Tuning an antibody Fv against a DUF4426 protein

The target is a DUF4426 domain-containing protein from Betaproteobacteria, with this sequence: MPRLISRSLALLALFALATSAPAAGNLAPQTSSQSSVTVKVTPQSLAGAEWAFELVFDTHTQDLKDEPLNSAVLVVDGGAPSAATDWKGDAPGGHHRKGVLRFKAPPGSAANVELRLKRPAESAPRVFRWQLR

Its site combines strands and loops, with hydrophobic side chains set among basic ones. The binder is an antibody Fv that starts as: VH: EVQLQESGAELMKPGASVKISCKATGYDYTDLSIEWIKQRPGHSLEWIGEIITFANIIYYNEKVKGKVTFTADASSNTAYMQLSSLTSEDSAVYYCARTYRGRVYWGQGTTLTVSS VL: DIELTQSPATLSVTPGDSVSLSCRASQSVGNLVHWYQQKSHESPRLLIKYASTLESGIPSRFSGSGSGTDFTLSINSVETEDFGVYFCQQSQDFPPTFGGGTKLDIK

The two are predicted to dock like this:
């Protein structure tokens, strides 16, 4: 598993001085379509003590049995993976599932955020990335 | 300080199985995640996979499916890698590695020699 | 899998020389390339992360550059402790992969 390691906080200070509003793409939904299953992940809140991500699973052909609480990890700035703390969403099954996955916010500033989701029967995790600076 | 201590060198026969251990010590061991890396003599590093113990998640490189099994013992903060059906291609140094607070820590390596 | 090609395979230098080591990816990896040093009989050590960010505790004579497919590790004024093998690694896709290495030898 690759590790993402954070850039200098000095770059974050320069970014703040640029006065640009965060680009829509910095927290834009990220989508992964493979194996006839589309997963869309949208950060809901990346501030405060808890971070929240909305997950939407769609398929025409499969029965969606994912358990996101036990199959997702968060990696921030190439740090160690951390487990999800909560999942509130649709029960396993069906062709469309939606919910919110929560993580404890990492200490310090965050620049690079990576969510990994291991779907049943997929050998590689699906990876969703955002740059917050 | 995080330290990773691997089990000692192994001399094995073809067809046997071996289990290499990686014991992590440090202040915050409840979040143990361990990557395993293979290095054959004169070759580059090859990522084998990762075990994320606290989430019960394991990733394997597809090239090693069926060869390698990861386990862990939370009470001893130890990860294990078992290699089965050993061949000479399995002769290598095996490293465990862990990222903690943005730094990557490596075990000392376990030399496995498979001799016919 | 993403392949990383390092060149040269071996580089012989005198302490004090400045050198550049190349890593080329088979497809774009953005800035998700990291550089490791491995001395004889030792475990690898991380030097550079995200193509250009120096790891804490690594001497400032090391630097990295590049994005996309072409990456460079530079060492200004090589010291005797710098001899060993240098690997690049990509973290864009699973599985992560390493280059074949560049051996830095004393002339």
């Amino acid at each position: 598993m690759p590790r993402l390691i954070s850039r200098s906080l000095a770059l974050l200070a320069l970014f703040a001085l640029a006065t640009s509003a965060p680009a829509a793409g910095n927290l834009a939904p990220q989508t992964s379509s493979q194996s006839s299953v589309t997963v869309k992940v949208t950060p809901q809140s990346l501030a405060g003590a808890e971070w929240a991500f909305e997950l939407v699973f769609d398929t025409h052909t499969q029965d969606l049995k994912d358990e996101p609480l036990n199959s997702a990890v968060l990696v921030v700035d190439g740090g160690a993976p951390s487990a999800a703390t909560d999942w509130k969403g649709d029960a396993p099954g069906g062709h469309h599932r939606k919910g919110v996955l929560r993580f404890k916010a990492p200490p310090g500033s965050a620049a690079n955020v990576e969510l990994r989701l291991k779907r049943p029967a997929e050998s590689a995790p699906r990876v969703f990335r955002w740059q917050l600076r | 300080e995080v330290q990773l201590q691997e089990s000692g060198a192994e001399l094995m026969k073809p067809g046997a199985s071996v289990k290499i251990s990686c014991k992590a010590t440090g202040y915050d061991y409840t979040d143990l995640s361990i990557e395993w890396i293979k290095q054959r003599p004169g070759h580059s590093l090859e990522w084998i996979g990762e075990i994320i113990t606290f989430a019960n998640i394991i990733y394997y490189n597809e090239k090693v499916k069926g060869k390698v099994t990861f386990t862990a013992d939370a009470s001893s903060n130890t990860a294990y890698m078992q290699l089965s059906s050993l061949t000479s291609e399995d002769s290598a140094v095996y490293y465990c590695a862990r990222t903690y607070r943005g730094r990557v820590y490596w075990g000392q390596g376990t030399t496995l020699t498979v001799s016919s | 899998d993403i392949e990383l090609t390092q060149s040269p395979a071996t580089l012989s230098v005198t302490p004090g020389d400045s050198v550049s080591l190349s890593c080329r990816a088979s497809q774009s990896v953005g800035n998700l390339v990291h550089w490791y040093q491995q001395k004889s009989h030792e475990s690898p050590r991380l030097l550079i992360k995200y193509a250009s960010t120096l790891e804490s505790g690594i001497p400032s004579r090391f630097s990295g550059s590049g994005s996309g497919t072409d990456f460079t590790l530079s060492i200004n004024s090589v010291e005797t402790e710098d001899f060993g093998v240098y690997f690049c690694q990509q973290s864009q896709d699973f599985p992560p992969t390493f280059g074949g290495g560049t051996k830095l030898d004393i002339k």

Binder residues carry H: for the heavy chain or L: for the light chain, and target residues have no prefix. Numbering runs sequentially along each chain. However plausible they look, the structures and binding effects here are predictions, not measurements.

In the starting model, CDR-H2 covers the target's Ser71, Val73 and Pro81, while CDR-L3 meets Arg116, Pro125, Val127 and Arg129. The target's N-terminal residues also touch the Fv. Each candidate is made from the best design so far, the parent, and compared with it.

Candidate 1 combines H:I57T, L:T53Q and L:E55M. H:Ile57 rests against Ser71, L:Thr53 grazes Arg7, and L:Glu55 has no lasting contact. Computed binding goes down sharply, and the Fv cannot be placed reliably. The smaller, polar threonine may weaken the packing at Ser71, but the three effects cannot be separated.

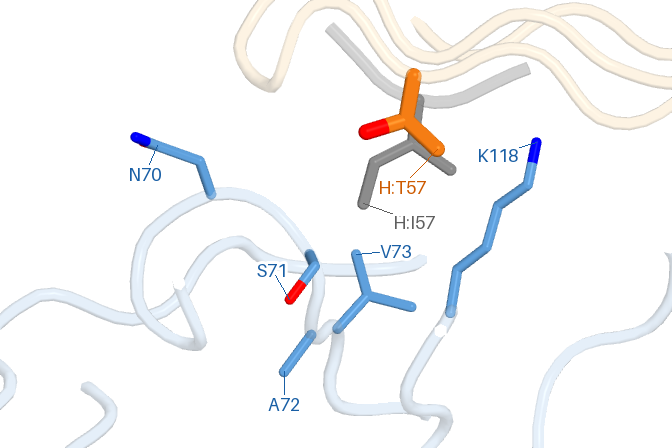
H:I57T is overlaid on the parent's pose near Ser71 and Val73, with the old side chain gray, the new one orange and target residues blue. The close-ups each come from a single predicted structure, whose polar contacts are dashed; the description keeps to bonds found in a majority of the models.

Candidate 2 carries H:E50F, L:Y50M and L:P96L. H:Glu50 forms salt bridges with Arg3 and Arg116, and L:Pro96 touches Met1. L:Tyr50 lies against Ile5 and Ser6 and hydrogen-bonds to the backbones of Ile5 and Gly78. This is a poorer predicted binder. In a different pose, H:Phe50 meets Val73 and Pro81, L:Met50 meets Asp77, and L:Leu96 finds no consistent partner. The new packing probably cannot repay the lost polar interactions.

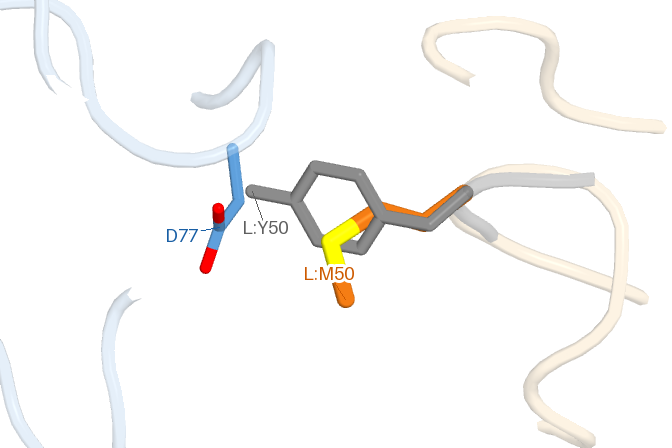
L:Y50M appears beside Asp77, with the parent laid onto the new pose.

Candidate 3 makes H:E50Q, L:S91W and L:F94L. H:Glu50 pairs with Arg3 and Arg116, the backbone of L:Ser91 hydrogen-bonds to Arg129, and L:Phe94 sits against Arg116, Pro125 and Val127. Computed binding goes far down, leaving no dependable pose. Lost charge, added bulk and the missing phenyl ring could each contribute.

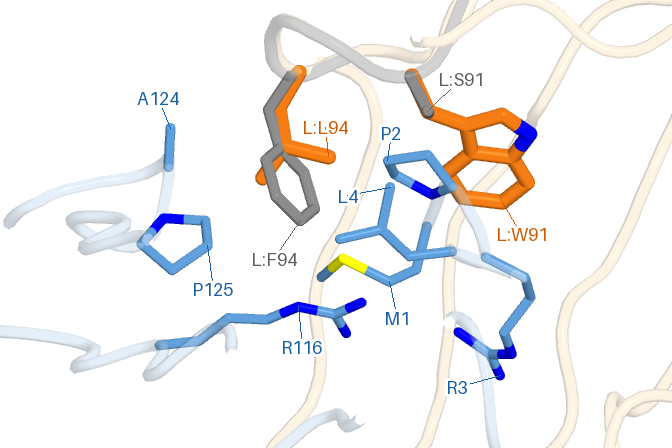
L:F94L and L:S91W are overlaid on the parent's pose with Arg3, Arg116 and Pro125.

Candidate 4 pairs L:L32P with L:Y50T. L:Leu32 brushes Arg129, while L:Tyr50 reaches Ile5, Ser6 and Gly78. The result is a much poorer predicted binder whose placement is uncertain. Threonine is probably too short to replace the tyrosine, and proline may distort CDR-L1.

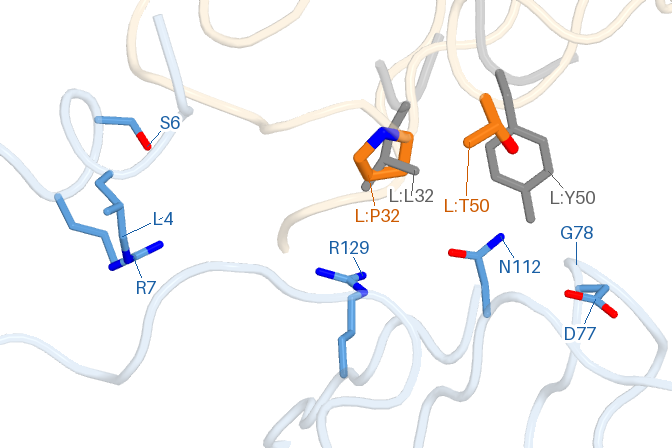
L:Y50T and L:L32P are shown with Ser6, Gly78 and Arg129.

Candidate 5 introduces H:V104I and L:T53I, whose original residues only skim Ile5 and Arg7, respectively. Computed binding is essentially unchanged, so the parent stays. The pose shifts, with H:Ile104 against Leu11 and L:Ile53 making no regular contact. These peripheral positions seem to tolerate isoleucine without profiting from it.

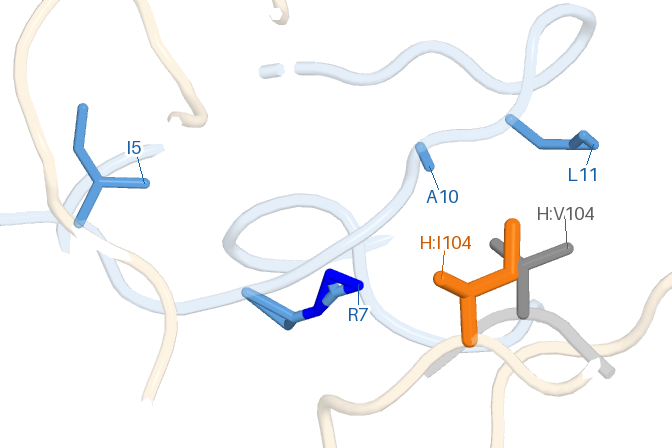
H:V104I is shown with Ile5 and Leu11.

Candidate 6 has H:S33G, H:Y59F and L:Y50K. H:Ser33 touches Pro81, H:Tyr59 lies along Lys118 and Pro125, and L:Tyr50 engages Ile5, Ser6 and Gly78. Computed binding goes down steeply, and no trustworthy complex emerges. Losing L:Tyr50 is a recurring suspect, although the heavy-chain mutations also remove hydroxyl groups from the interface.

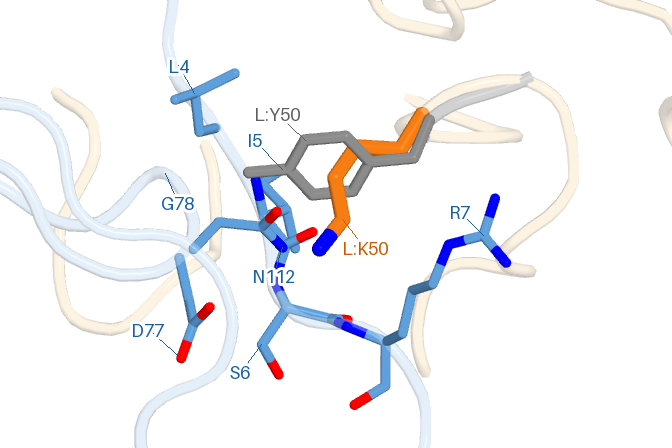
L:Y50K is overlaid on the parent's pose near Ile5, Ser6 and Gly78.

In candidate 7, H:E50W replaces the partner of Arg3 and Arg116, and L:K49I changes a framework residue with no persistent contact. It is a far poorer predicted binder, with no settled pose. A bulky, neutral indole cannot form the glutamate's salt bridges, which may account for part of the loss.

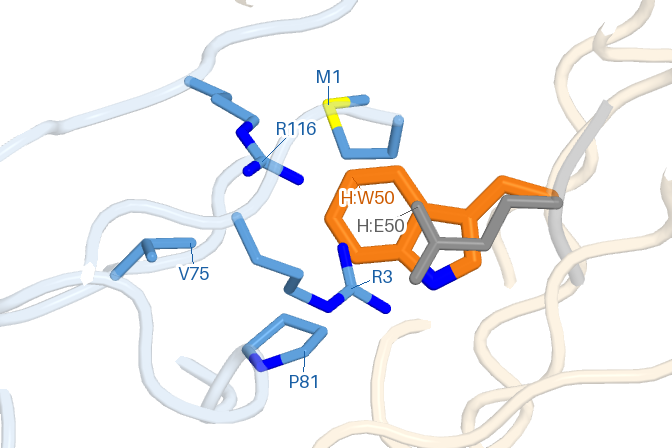
H:E50W is overlaid on the parent's pose with Arg3, Pro81 and Arg116.

Candidate 8 has a single mutation, L:F94I, at the ring that meets Arg116, Pro125 and Val127. Computed binding goes down heavily, and the new contacts cannot be assigned. Isoleucine is hydrophobic too, so shape probably matters: a flat ring can lie against arginine and proline as a branched chain cannot.

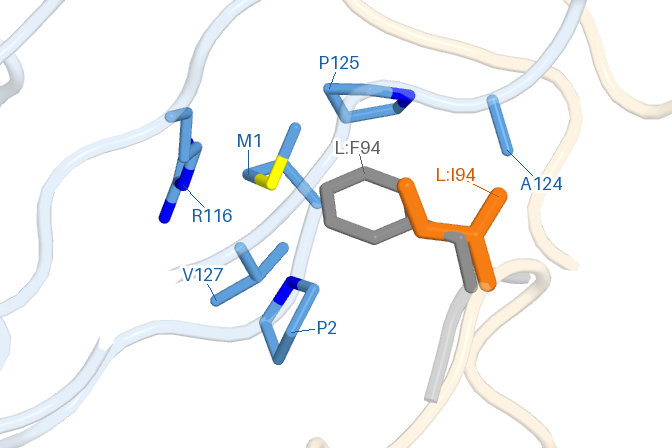
L:F94I is overlaid on the parent's pose among Arg116, Pro125 and Val127.

Candidate 9, L:F94M, offers the same patch a flexible side chain in place of the ring. This is a much poorer predicted binder, again without a reliable pose. Length and flexibility apparently do not substitute for an aromatic face.

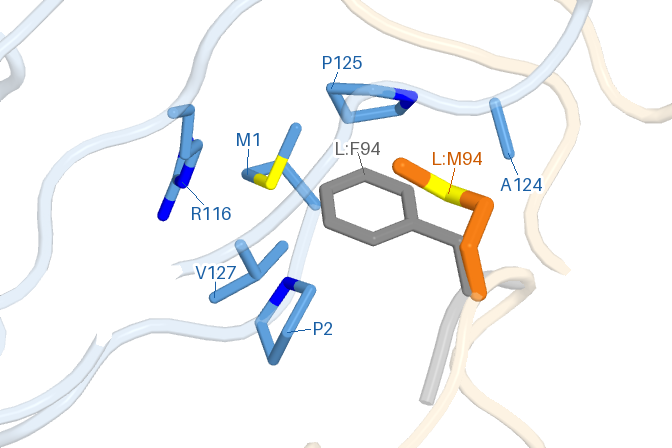
L:F94M is overlaid on the parent's pose beside Arg116, Pro125 and Val127.

Candidate 10 combines H:T99A, L:L32V and L:P96R. H:Thr99 rests on Gly79, L:Leu32 brushes Arg129, and L:Pro96 touches Met1. Computed binding goes up, and this candidate becomes the parent. In a shifted pose, H:Ala99 keeps Gly79 and L:Val32 packs against Arg129. Hydrogen bonds are gained from L:Asn31 to Asn112 and from L:Gln92 to Arg129. The smaller side chains may let the light chain settle closer. However, L:Arg96 lies near Arg116 and Arg129, where like charges should repel, so not every mutation necessarily helps.

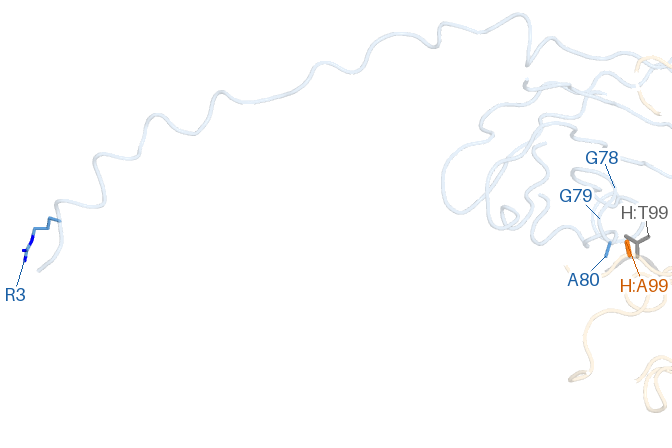
H:T99A is shown with Gly78, Gly79 and Ala80.

Candidate 11 carries H:F54L, L:D93E and L:F94W. H:Phe54 covers Pro81, Ser82 and Ala83, L:Asp93 grazes Arg129, and L:Phe94 still meets Arg116, Pro125 and Val127. It is a poorer predicted binder. H:Leu54 keeps only Ala83, and L:Glu93 has no stable partner. L:Trp94 retains the ring's contacts, but H:Tyr59 loses its packing against Arg116, and L:Arg96 is no longer near Arg129. Thinner heavy-chain packing is one plausible cause.

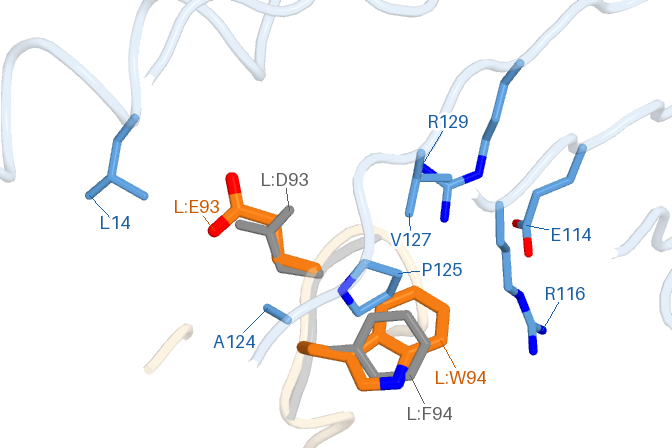
L:F94W and L:D93E appear with Arg116, Pro125 and Arg129, with the parent laid onto the new pose.

Candidate 12 makes L:F94L alone, opposite Arg116, Pro125 and Val127. Computed binding goes down by a wide margin. Leucine reaches only Pro125, and the losses spread: H:Ile57 leaves Ser71, H:Tyr59 leaves Arg116, and the backbone hydrogen bond from H:Ile58 to Lys118 disappears. The phenylalanine therefore seems to help seat CDR-H2 as well.

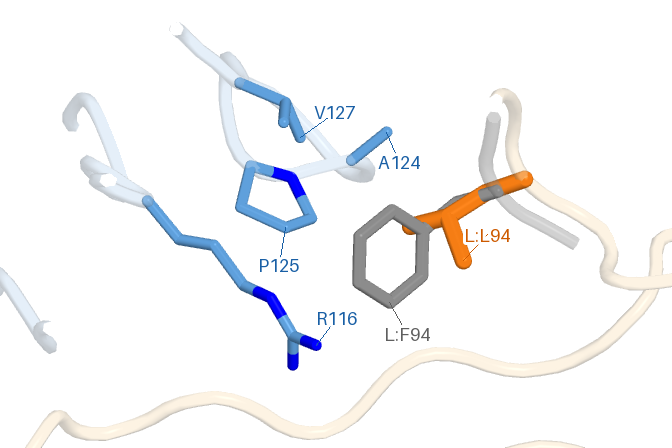
L:F94L is shown with Arg116, Pro125 and Val127.

Candidate 13 introduces L:E55L at a CDR-L2 position with no lasting target contact. It is a better predicted binder and takes over as parent. The leucine does not engage the target either, but L:Lys49 gains a hydrogen bond to the backbone of Asp77. Removing the negative charge may free that lysine, an indirect effect that the contacts alone cannot establish.

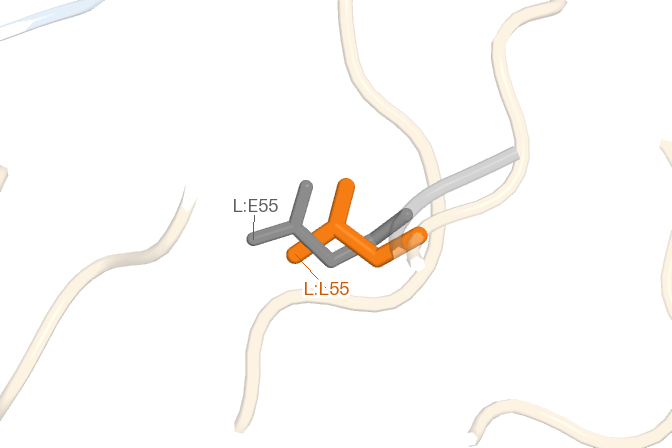
L:E55L is shown with no target residue close enough to draw.

Candidate 14 pairs H:A55K with L:V29A. H:Ala55 only just reaches Asn70 and Val73, and L:Val29 has no regular target partner. Computed binding goes up, and both mutations pass into the parent. H:Lys55 lies against Asn70 and hydrogen-bonds to it, while H:Phe54 gains Val73. Lysine's reach and polar tip offer a likely explanation, though L:V29A may contribute indirectly.

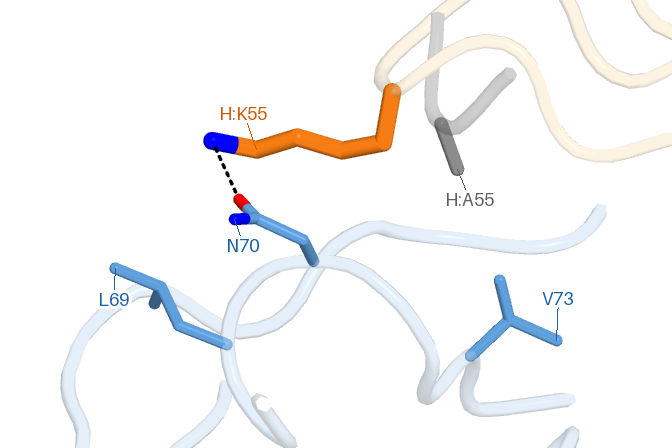
H:A55K is shown with Leu69, Asn70 and Val73.

Candidate 15 makes H:K55I, H:A99T and L:S91L. H:Lys55 hydrogen-bonds to Asn70, H:Ala99 touches Gly79, and the L:Ser91 backbone bonds to Arg129. Computed binding holds about level, and the parent is retained. H:Ile55 packs against Asn70 and Ala83, H:Thr99 touches Gly79 and Ala80, and L:Leu91 preserves the backbone bond. H:Phe54 loses Val73 and Pro81, so gains and losses may cancel.

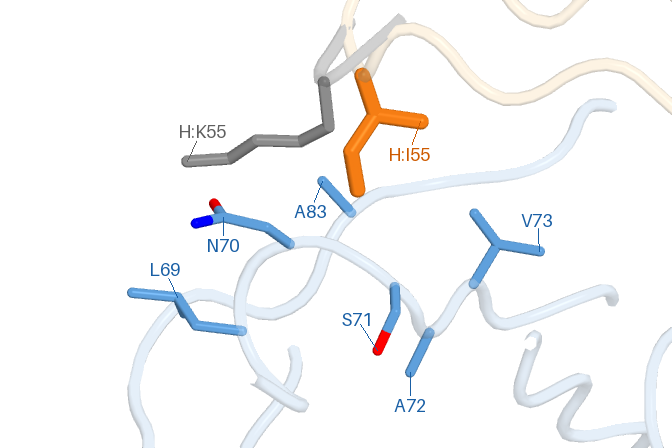
H:K55I is shown with Asn70, Val73 and Ala83.

Candidate 16 has H:S33Y, H:E50H and H:I58T. H:Ser33 touches Pro81, H:Glu50 now pairs with Arg116 alone, and the H:Ile58 backbone bonds to Lys118. This is a far poorer predicted binder that cannot be positioned with confidence. Tyrosine may crowd Pro81, and histidine lacks the negative charge that suits Arg116.

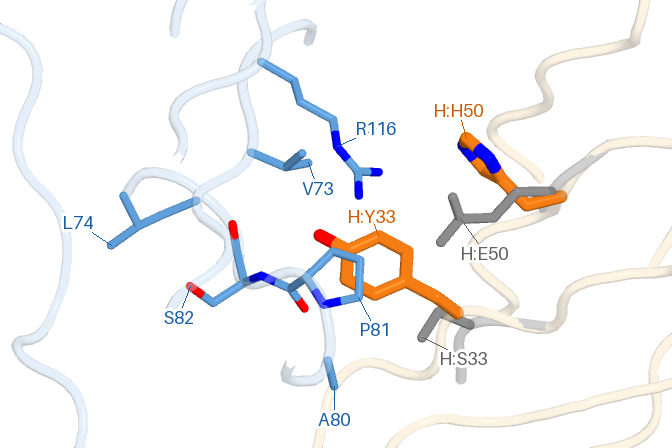
H:S33Y and H:E50H are overlaid on the parent's pose with Pro81 and Arg116.

Candidate 17 combines H:S33K, H:F54Y and L:Y50R. H:Ser33 meets Pro81, and H:Phe54 spans Val73 and Pro81 through Ala83. L:Tyr50 now lies against Asp77, Gly78 and Asn112, still bonding to the Gly78 backbone. Computed binding goes down sharply, with no clear pose. Long, positive side chains may fit poorly against this loop, but no single mutation can be blamed.

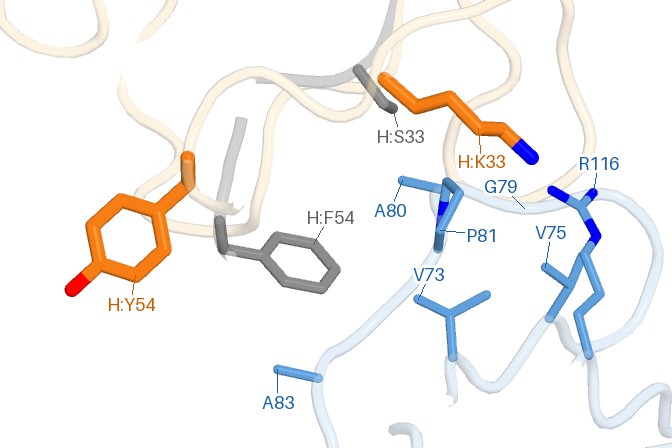
H:F54Y and H:S33K are overlaid on the parent's pose near Val73, Pro81 and Ala83.

The best design overall is candidate 14, a far better predicted binder than the start, with a confidently modelled interface. It carries H:A55K, H:T99A, L:V29A, L:L32V, L:E55L and L:P96R: VH: EVQLQESGAELMKPGASVKISCKATGYDYTDLSIEWIKQRPGHSLEWIGEIITFKNIIYYNEKVKGKVTFTADASSNTAYMQLSSLTSEDSAVYYCARAYRGRVYWGQGTTLTVSS VL: DIELTQSPATLSVTPGDSVSLSCRASQSAGNVVHWYQQKSHESPRLLIKYASTLLSGIPSRFSGSGSGTDFTLSINSVETEDFGVYFCQQSQDFPRTFGGGTKLDIK

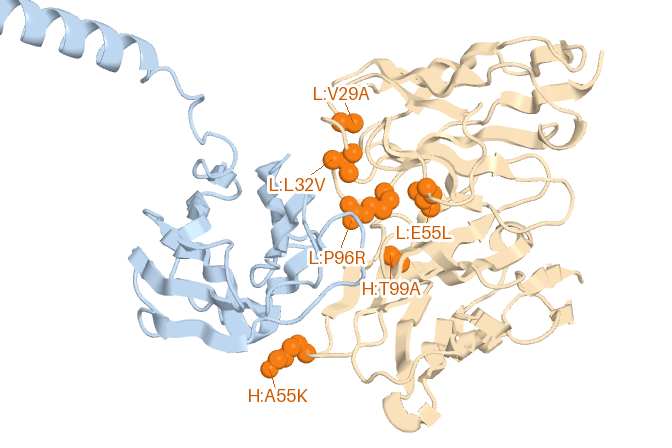
The final complex shows the target in pale blue, the binder in pale orange and the side chains that differ from the start as orange spheres.

Against this target, the predictions most clearly favor L:Phe94 on the patch of Arg116, Pro125 and Val127. Isoleucine, methionine and leucine each send computed binding far down, while tryptophan keeps the contacts but appears only in a poorer predicted combination. They also favor acidic H:Glu50 opposite Arg116, L:Tyr50 with its ring and hydroxyl at Gly78, and small H:Ser33 and aromatic H:Phe54 at Pro81. H:Ile57 and H:Tyr59 extend the packing to Ser71 and Lys118. These preferences are less certain, because those positions change only alongside others.

Around this core, the predictions favor compact H:Ala99 and L:Val32, which arrive together with L:Arg96, and uncharged L:Leu55. A side chain long enough to reach Asn70, such as H:Lys55, also seems useful, and the backbones of L:Ser91 and L:Gln92 hold Arg129. The changes to avoid, on these predictions, are trading the interface's aromatic rings for nonaromatic side chains, removing the acidic partner of Arg116, and putting bulk in place of H:Ser33 beside Pro81.